User: The target is glutathione S-transferase.

Target sequence: MGDAPDYDRSHWLNEKFKLGLDFPNLPYLIDGAHRLTQSNAIVRYIARKHNMCGETEEEKIRVDVFENQAMDVRFQMVRLCYSPDFEKLKSDFLEEIPGIMKLFSEFLGKRTWFAGDKLTFVDFLAYDVLDVYRIFEPKCLDEFPNLKDFMSCFEGLKKISAYMKSSRFLPNPPFSKMAMWGNK

Starting minibinder: MILVLPVLDDGELRILTLDIDFDNKSLTGISRPMDGDDDDVKTYTIDDDGDVSPPYRALRDAFLADDDDDDDDDFAAKVLLYLPRMMRYQ

Here is the predicted structure of the unmutated complex.
Amino acid sequence: MGDAPDYDRSHWLNEKFKLGLDFPNLPYLIDGAHRLTQSNAIVRYIARKHNMCGETEEEKIRVDVFENQAMDVRFQMVRLCYSPDFEKLKSDFLEEIPGIMKLFSEFLGKRTWFAGDKLTFVDFLAYDVLDVYRIFEPKCLDEFPNLKDFMSCFEGLKKISAYMKSSRFLPNPPFSKMAMWGNK
Amino acid sequence: MILVLPVLDDGELRILTLDIDFDNKSLTGISRPMDGDDDDVKTYTIDDDGDVSPPYRALRDAFLADDDDDDDDDFAAKVLLYLPRMMRYQ
């Protein structure tokens, strides 16, 4: 019974404020009495239930710092790729990529995972960010052997490796059709 | 646990509702268009081998590949593999 003429979002707009969410938005998660939005909060919620948020205080600090940096770096790409000025801004962004990768490389150091010895949810964020950067600029990891090793080690995780090697692991476009890049 | 997210399916923006049960390793999906056309609602289960939408298929296949071990953490790792990617469309 959606009858409004501007329909791309009318179903969501009709439902959005009826769901008991503090900050109504997509995505959202409902788990018993817990109702939350914010994609990063949802990832952390699931990770916390599965002991993937760091155990020591130092691991938790590294998780918190890196989560925020990874999200900043992700938003930098998103803002470019959705900008009507994409072609004008692209060359400056390309010049920034090596510095961004260098900071990720230095933070990782000789560790296996970004928080330390154990896998946490920020490694999943790191993989996603580095993967989309690698799609955007295929040579961006060439000068950073530890980041290349991280990507290979993550792709080799027993928990996910069979799936990641399967023909069903889909290369969806990185972004929506509203984007100026990565929409195909 | 119910997760609702925007997804891209063959160039179309849709809303995917996932009913995720980590304890029983079950997954049900309902996909509907963002514009609310109720005629185009699709329902999937974890055993659905048919022609399912790519976003749901990716998550289902991650869940099905979990059978080698009986550890809940393996299932959660696969959910965490795709959540950031599925959330790129925001």
């Amino acid at each position: 019974m959606g009858d409004a003429p501007d329909y791309d979002r009318s179903h969501w707009l009709n439902e959005k404020f009826k769901l008991g969410l503090d900050f109504p938005n997509l995505p959202y998660l409902i788990d018993g009495a817990h109702r939350l939005t914010q994609s990063n909060a949802i990832v952390r919620y699931i990770a916390r239930k599965h002991n993937m948020c760091g155990e020591t205080e130092e691991e938790k600090i590294r998780v918190d710092v890196f989560e925020n940096q990874a999200m900043d770096v992700r938003f930098q790409m998103v803002r470019l790729c959705y900008s009507p000025d994409f072609e004008k801004l692209k060359s400056d962004f390309l010049e920034e990529i090596p510095g961004i990768m260098k900071l990720f490389s230095e933070f990782l150091g000789k560790r296996t995972w970004f928080a330390g010895d154990k896998l946490t949810f920020v490694d999943f964020l790191a993989y996603d960010v580095l993967d989309v950067y690698r799609i955007f600029e295929p040579k961006c990891l060439d000068e950073f052997p530890n980041l290349k090793d991280f990507m290979s080690c993550f792709e080799g995780l027993k928990k996910i490796s069979a799936y990641m090697k399967s023909s069903r692991f889909l290369p969806n476009p990185p972004f929506s059709k509203m984007a100026m890049w990565g929409n195909k | 646990m119910i997760l609702v997210l925007p997804v891209l399916d063959d160039g179309e923006l849709r809303i995917l509702t996932l009913d995720i049960d980590f304890d029983n390793k079950s997954l049900t999906g309902i996909s509907r268009p963002m514009d609310g056309d109720d005629d185009d609602v699709k329902t999937y289960t974890i055993d659905d081998d048919g022609d399912v939408s790519p976003p749901y298929r990716a998550l289902r296949d991650a869940f099905l590949a979990d059978d080698d071990d009986d550890d809940d953490d393996d299932f959660a790792a696969k959910v965490l593999l795709y959540l950031p990617r599925m959330m790129r469309y925001q």

All structures and effects discussed here come from computation, not experiment. What does methionine in place of the binder's Leu3 do?

Reply: It is predicted to be tolerated, with little change. Leucine, on the first strand, touches the target's Leu29 and Ile42, while methionine reaches only Leu29. The starting design stays.

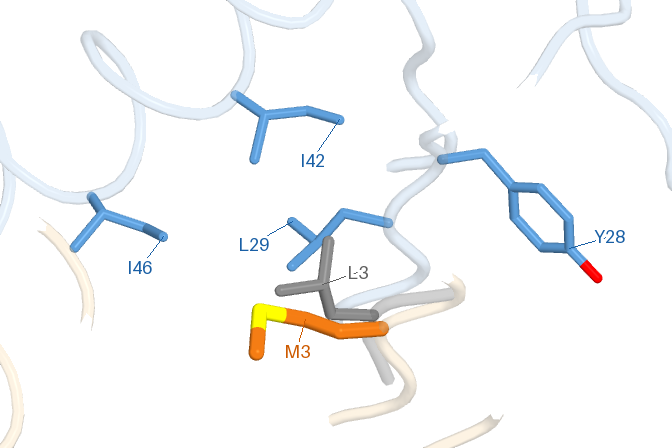
Methionine in place of Leu3 near target Leu29 and Ile42, with the old side chain gray, the new one orange and target residues blue. Throughout, dashed lines are the polar contacts of just the one model drawn; the text follows the consensus of the predictions, so the two can differ.

User: What about glutamate in place of Ala62, alanine in place of Leu80 and histidine in place of Tyr89?

Reply: Computed binding stays about level, so none is kept. Position 62 still meets target Tyr163, and histidine keeps the hydrogen bond to target Pro173's backbone while leaving Phe175. Alanine gives up nearly all of leucine's hydrophobic contacts, a loss the other mutations may mask.

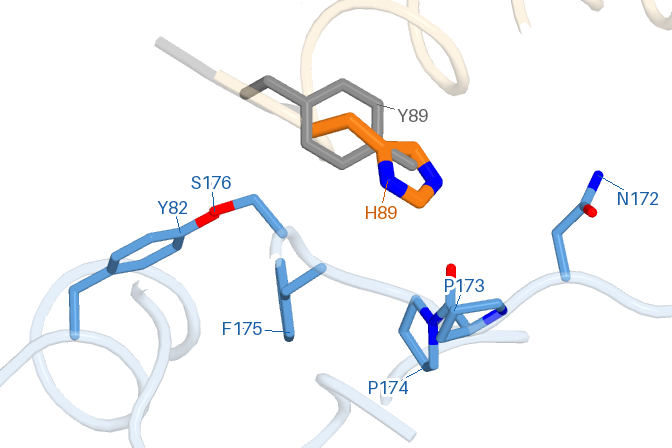
Histidine in place of Tyr89, near target Pro173 and Phe175.

User: And serine in place of Arg60, asparagine in place of Asp61 and leucine in place of Ala65?

Reply: The predicted effect is negative. Position 61, on the first helix, trades its salt bridge with target Arg168 for hydrogen bonds to Tyr163, Leu170 and Asn172. Ser60 grazes Tyr163 and Leu65's backbone bonds to Arg168, but the binder loses contacts with target Leu26 and Ser176.

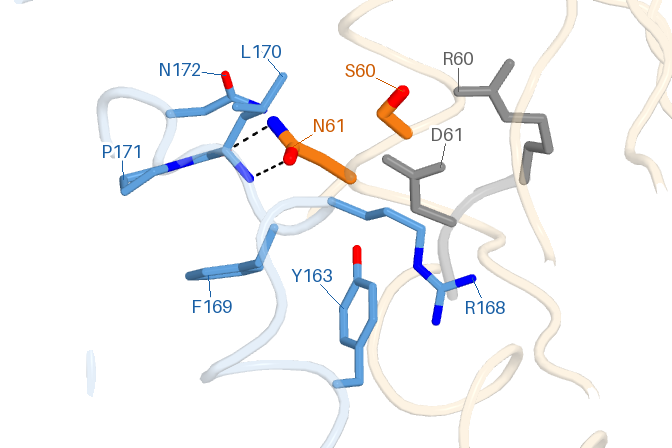
Asparagine in place of Asp61 and serine in place of Arg60 near target Tyr163, Arg168 and Asn172, with the old binder overlaid on the new pose.

User: How does glutamate in place of Ala58 fare?

Reply: Computed binding goes up, making this the best design so far. Alanine, on the first helix, only touches target Tyr163. Glutamate lies against Arg168 and hydrogen-bonds to Asn172, so its length and negative charge probably suit this polar patch.

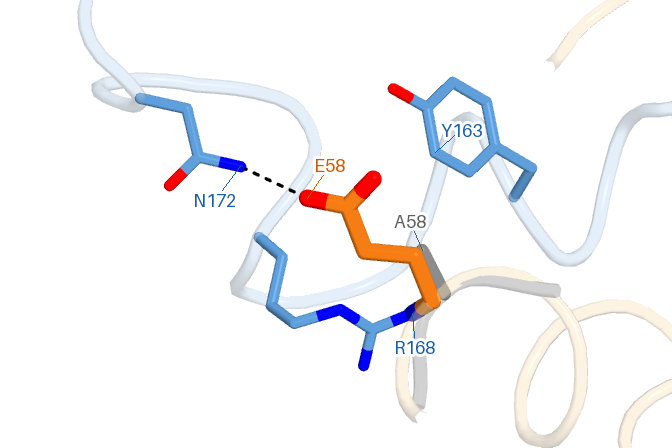
Glutamate in place of Ala58, with target Tyr163, Arg168 and Asn172.

User: What happens with leucine in place of Val4, lysine in place of Arg57 and aspartate in place of Glu58?

Reply: The trial scores far below the best design so far. Leu4 keeps its backbone pairing with target Tyr28, and Lys57 gains Leu170. The shorter Asp58 holds Asn172 but loses Arg168, which may contribute, though no mutation is isolated.

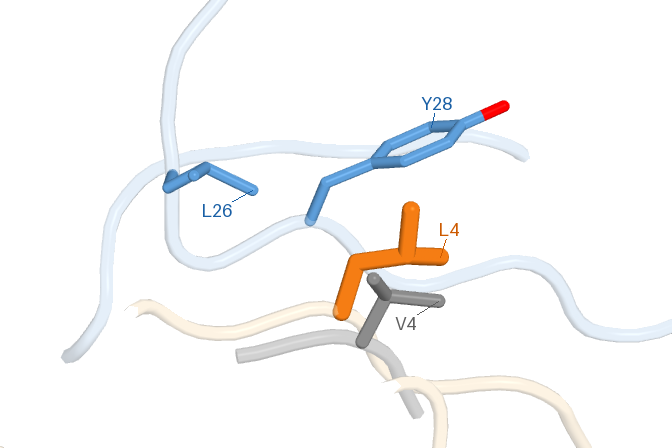
Leucine in place of Val4, near target Leu26 and Tyr28.

User: And phenylalanine in place of Met87?

Reply: The predicted effect is neutral, and methionine stays. On the second helix, the ring keeps target Ser39 and adds Pro27 and Val43. Losing a backbone bond to target Arg74 and binder Arg88's salt bridge with Asp131 may offset that.

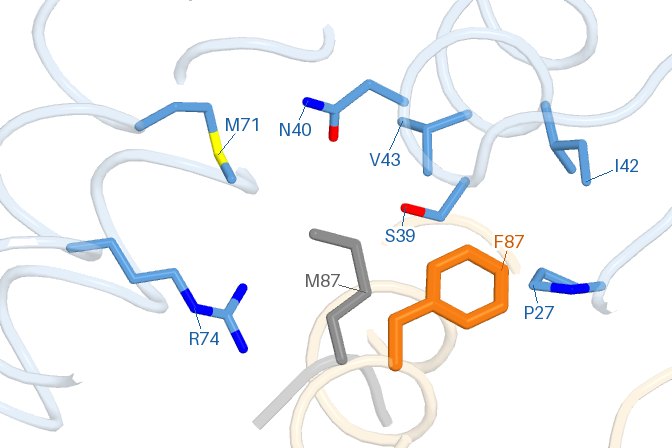
Phenylalanine in place of Met87, among target Pro27, Ser39, Val43 and Arg74.

User: What about phenylalanine in place of Met34, leucine in place of Pro84 and arginine in place of Tyr89?

Reply: Together they are predicted to stabilize the complex, and all join Glu58 in the best design so far. In a binder loop, Phe34 extends methionine's contact with target Trp12 to Asp8 and Leu26. Leu84 keeps proline's target partners, Leu125 and Asp128, and adds Val43, Phe124 and a backbone bond to Arg74. Arg89 stays against Pro174 and Phe175 but loses the bond to Pro173. Binder Glu58 now hydrogen-bonds to Tyr163. Fuller hydrophobic packing is a plausible cause, but the credit cannot be divided.

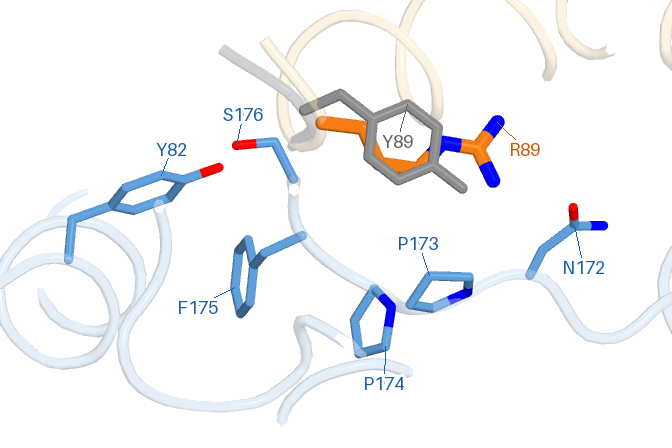
Arginine in place of Tyr89, near target Pro173, Pro174 and Phe175.

User: Does glutamate in place of Leu13 matter?

Reply: Computed binding goes down. Neither residue makes steady target contact from the second strand, so direct contacts do not explain it.

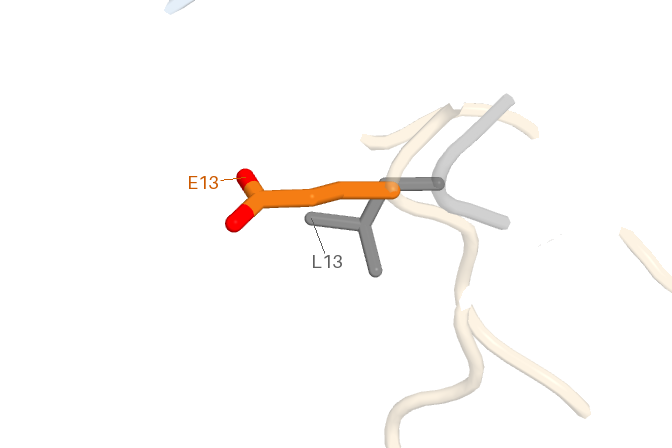
Glutamate in place of Leu13, with no target residue close enough to show.

User: How about isoleucine in place of Glu58, proline in place of Ala77 and proline in place of Met87?

Reply: This set is predicted to be very damaging. Isoleucine touches target Tyr163 and Leu170 but cannot form glutamate's hydrogen bond. Pro77 loses target Lys159, and Pro87 largely gives up Pro27 and Ser39. Proline lacks the backbone hydrogen a helix uses, so two of them may also distort the second helix.

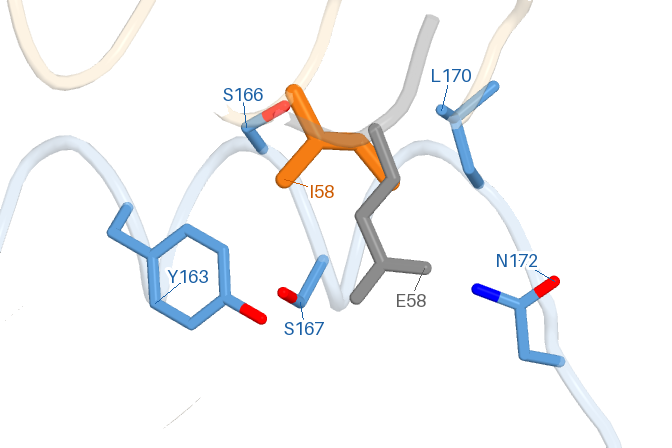
Isoleucine in place of Glu58, near target Tyr163 and Leu170.

User: And asparagine in place of Asp61 on its own?

Reply: It is predicted to destabilize the complex. Aspartate only brushes target Leu170 in this design, whereas asparagine hydrogen-bonds to Ser166 and Leu170. However, binder Glu58 and Ala62 both leave Tyr163, which may cost more than the new bonds supply.

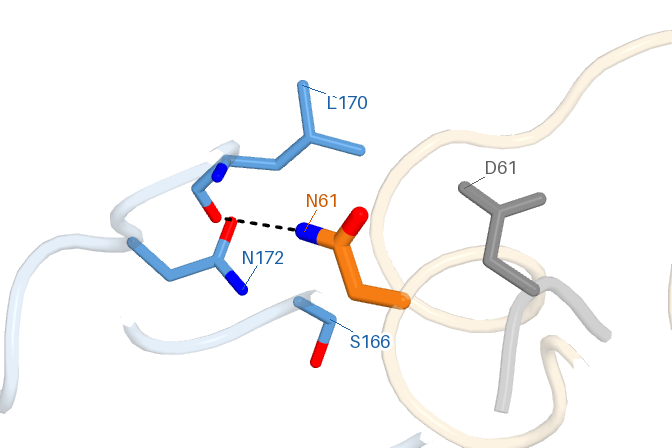
Asparagine in place of Asp61 near target Ser166 and Leu170, with the old binder overlaid on the new pose.

User: What does glutamine in place of Arg88 do?

Reply: Computed binding drops. From the second helix, arginine forms a salt bridge with target Asp128, bonds to Pro174's backbone and lies against Val132 and Phe175. Glutamine replaces these with bonds to Asn40 and Arg74. Arginine's reach and charge seem worthwhile despite the like charge of target Arg74 nearby.

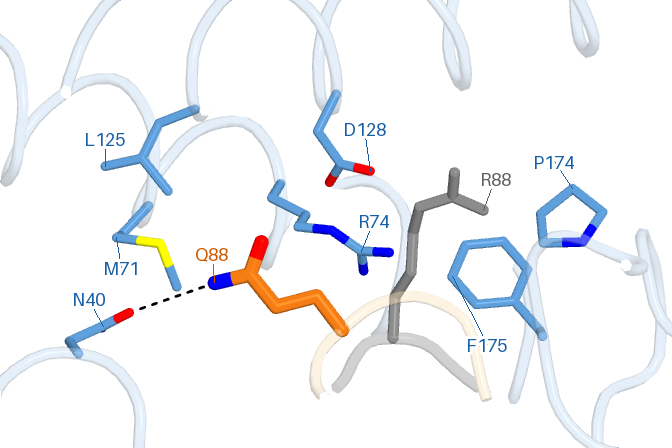
Glutamine in place of Arg88, among target Asn40, Arg74, Asp128 and Phe175.

User: And phenylalanine in place of the binder's Tyr82?

Reply: The predicted effect is negative. Tyrosine rests against target Tyr163, while phenylalanine has no steady contact, and binder Glu58 loses its bond to Tyr163. The hydroxyl may help organize this cluster.

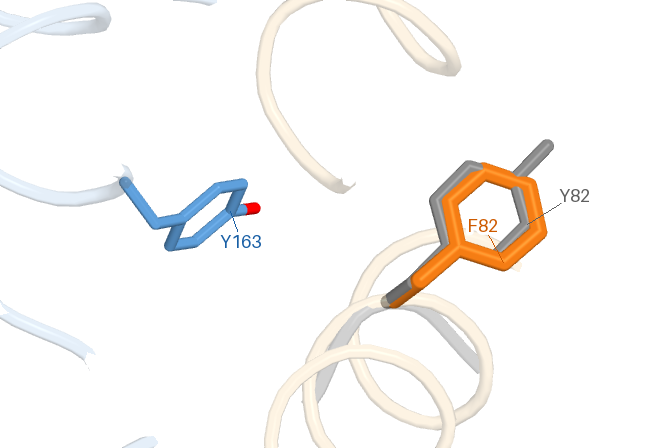
Phenylalanine in place of Tyr82, with target Tyr163.

User: What about phenylalanine in place of Leu5, asparagine in place of Tyr82 and isoleucine in place of Leu84?

Reply: They score below the best design so far. Phe5 makes fuller contact with target Pro27, and Ile84 keeps leucine's partners. Asn82 hydrogen-bonds to target Tyr163, but binder Glu58 loses that residue, one possible cause among several.

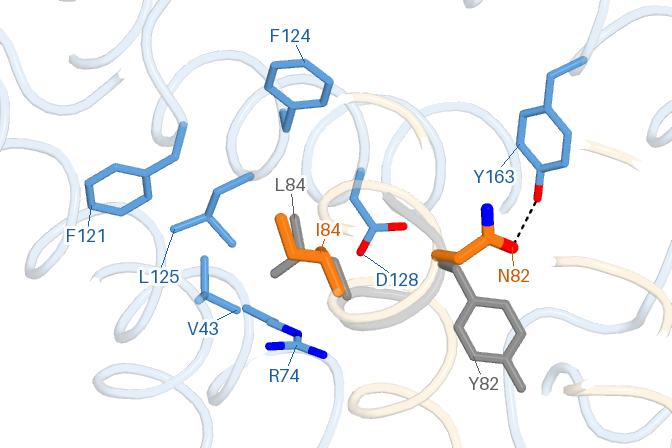
Isoleucine in place of Leu84 and asparagine in place of Tyr82, with target Val43, Phe124, Leu125 and Tyr163.

User: How does proline in place of Ala62 fare?

Reply: It is predicted to be damaging. Alanine sits against target Tyr163, which proline only skims, and binder Glu58 loses its hold there too. Proline probably disturbs the first helix.

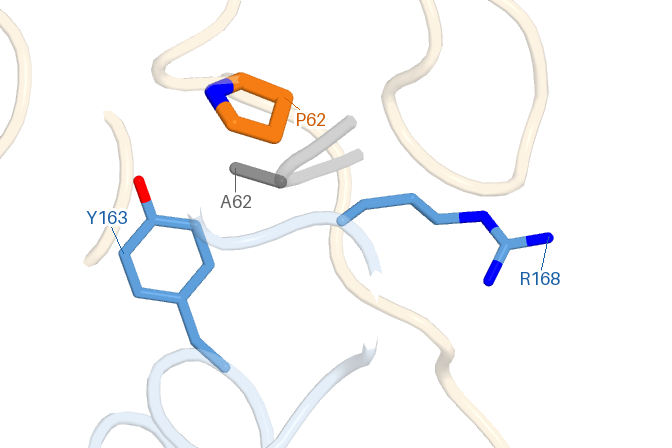
Proline in place of Ala62, near target Tyr163 and Arg168.

User: And methionine in place of Pro6?

Reply: Computed binding falls. Both touch target Leu26 from the first strand, and elsewhere binder Leu84 loses Asp128. The contacts offer no clear reason, though proline's rigidity may help.

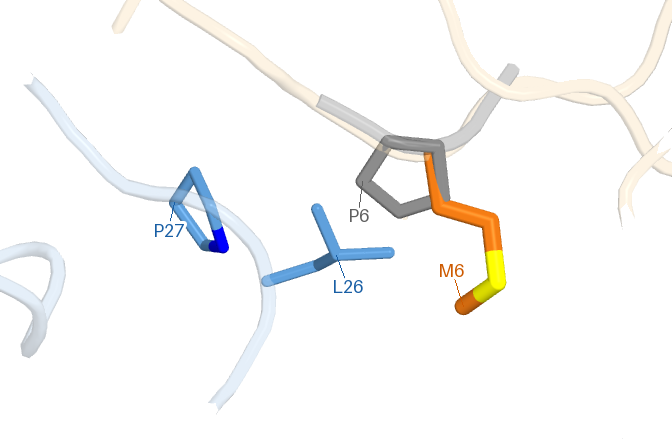
Methionine in place of Pro6, near target Leu26 and Pro27.

User: What about serine in place of Ala65?

Reply: It is predicted to destabilize the complex. This loop alanine touches target Ala162, and serine loses the contact, perhaps because a hydroxyl suits that small nonpolar spot poorly.

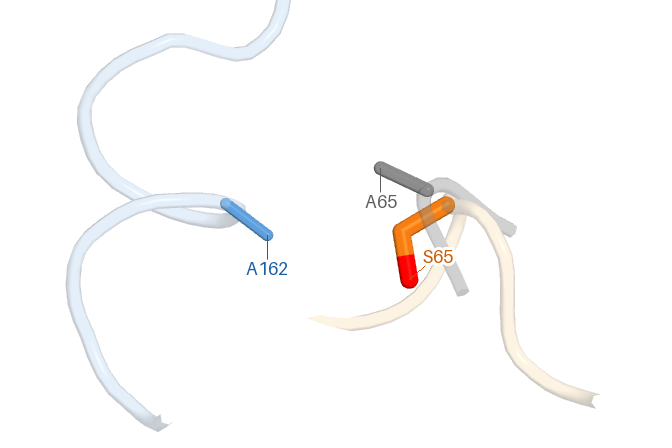
Serine in place of Ala65, with target Ala162.

User: And tryptophan in place of Val4?

Reply: The predicted effect is negative. Tryptophan keeps the pairing with target Tyr28 and adds Ile30, but binder Leu80 loses target Val43 and Met52. The bulk may shift how the second helix sits.

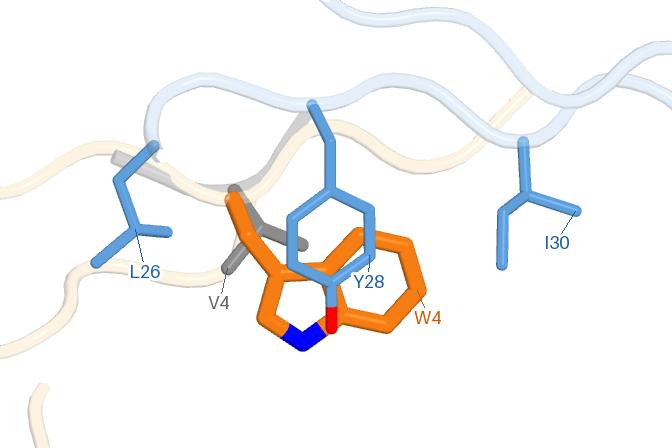
Tryptophan in place of Val4, near target Tyr28 and Ile30.

User: Which design comes out best, and what does this target want?

Reply: The best carries Phe34, Glu58, Leu84 and Arg89. It scores above the start, with a confidently predicted interface.

Final sequence: MILVLPVLDDGELRILTLDIDFDNKSLTGISRPFDGDDDDVKTYTIDDDGDVSPPYRELRDAFLADDDDDDDDDFAAKVLLYLLRMMRRQ

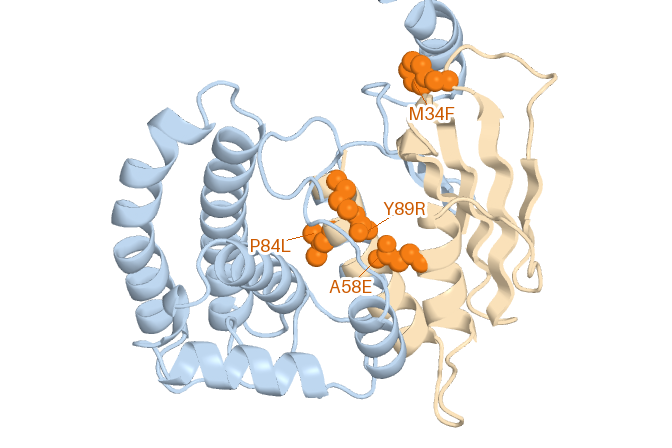
The final complex, with the target pale blue, the binder pale orange and side chains that differ from the start as orange spheres.

The predictions favor a first strand pairing with target Tyr28 and Ile30, with compact valine at binder position 4 and proline at 6. The second helix presents nonpolar side chains at 80, 83, 84 and 87 to the surface around target Val43 and Phe124, although 80 tolerates alanine in one combination. Leu84 and Phe34, the latter against target Trp12, are supported only together with Arg89.

Binder position 88 favors a long, positive side chain reaching target Asp128. Around target Tyr163 and Ala162, the predictions favor glutamate at binder position 58, aspartate at 61, tyrosine at 82 and alanine at 62 and 65. They disfavor new prolines in the helices, bulk at position 4, glutamate at 13, and extra hydrogen bonds that come at the expense of Glu58's contact with target Tyr163.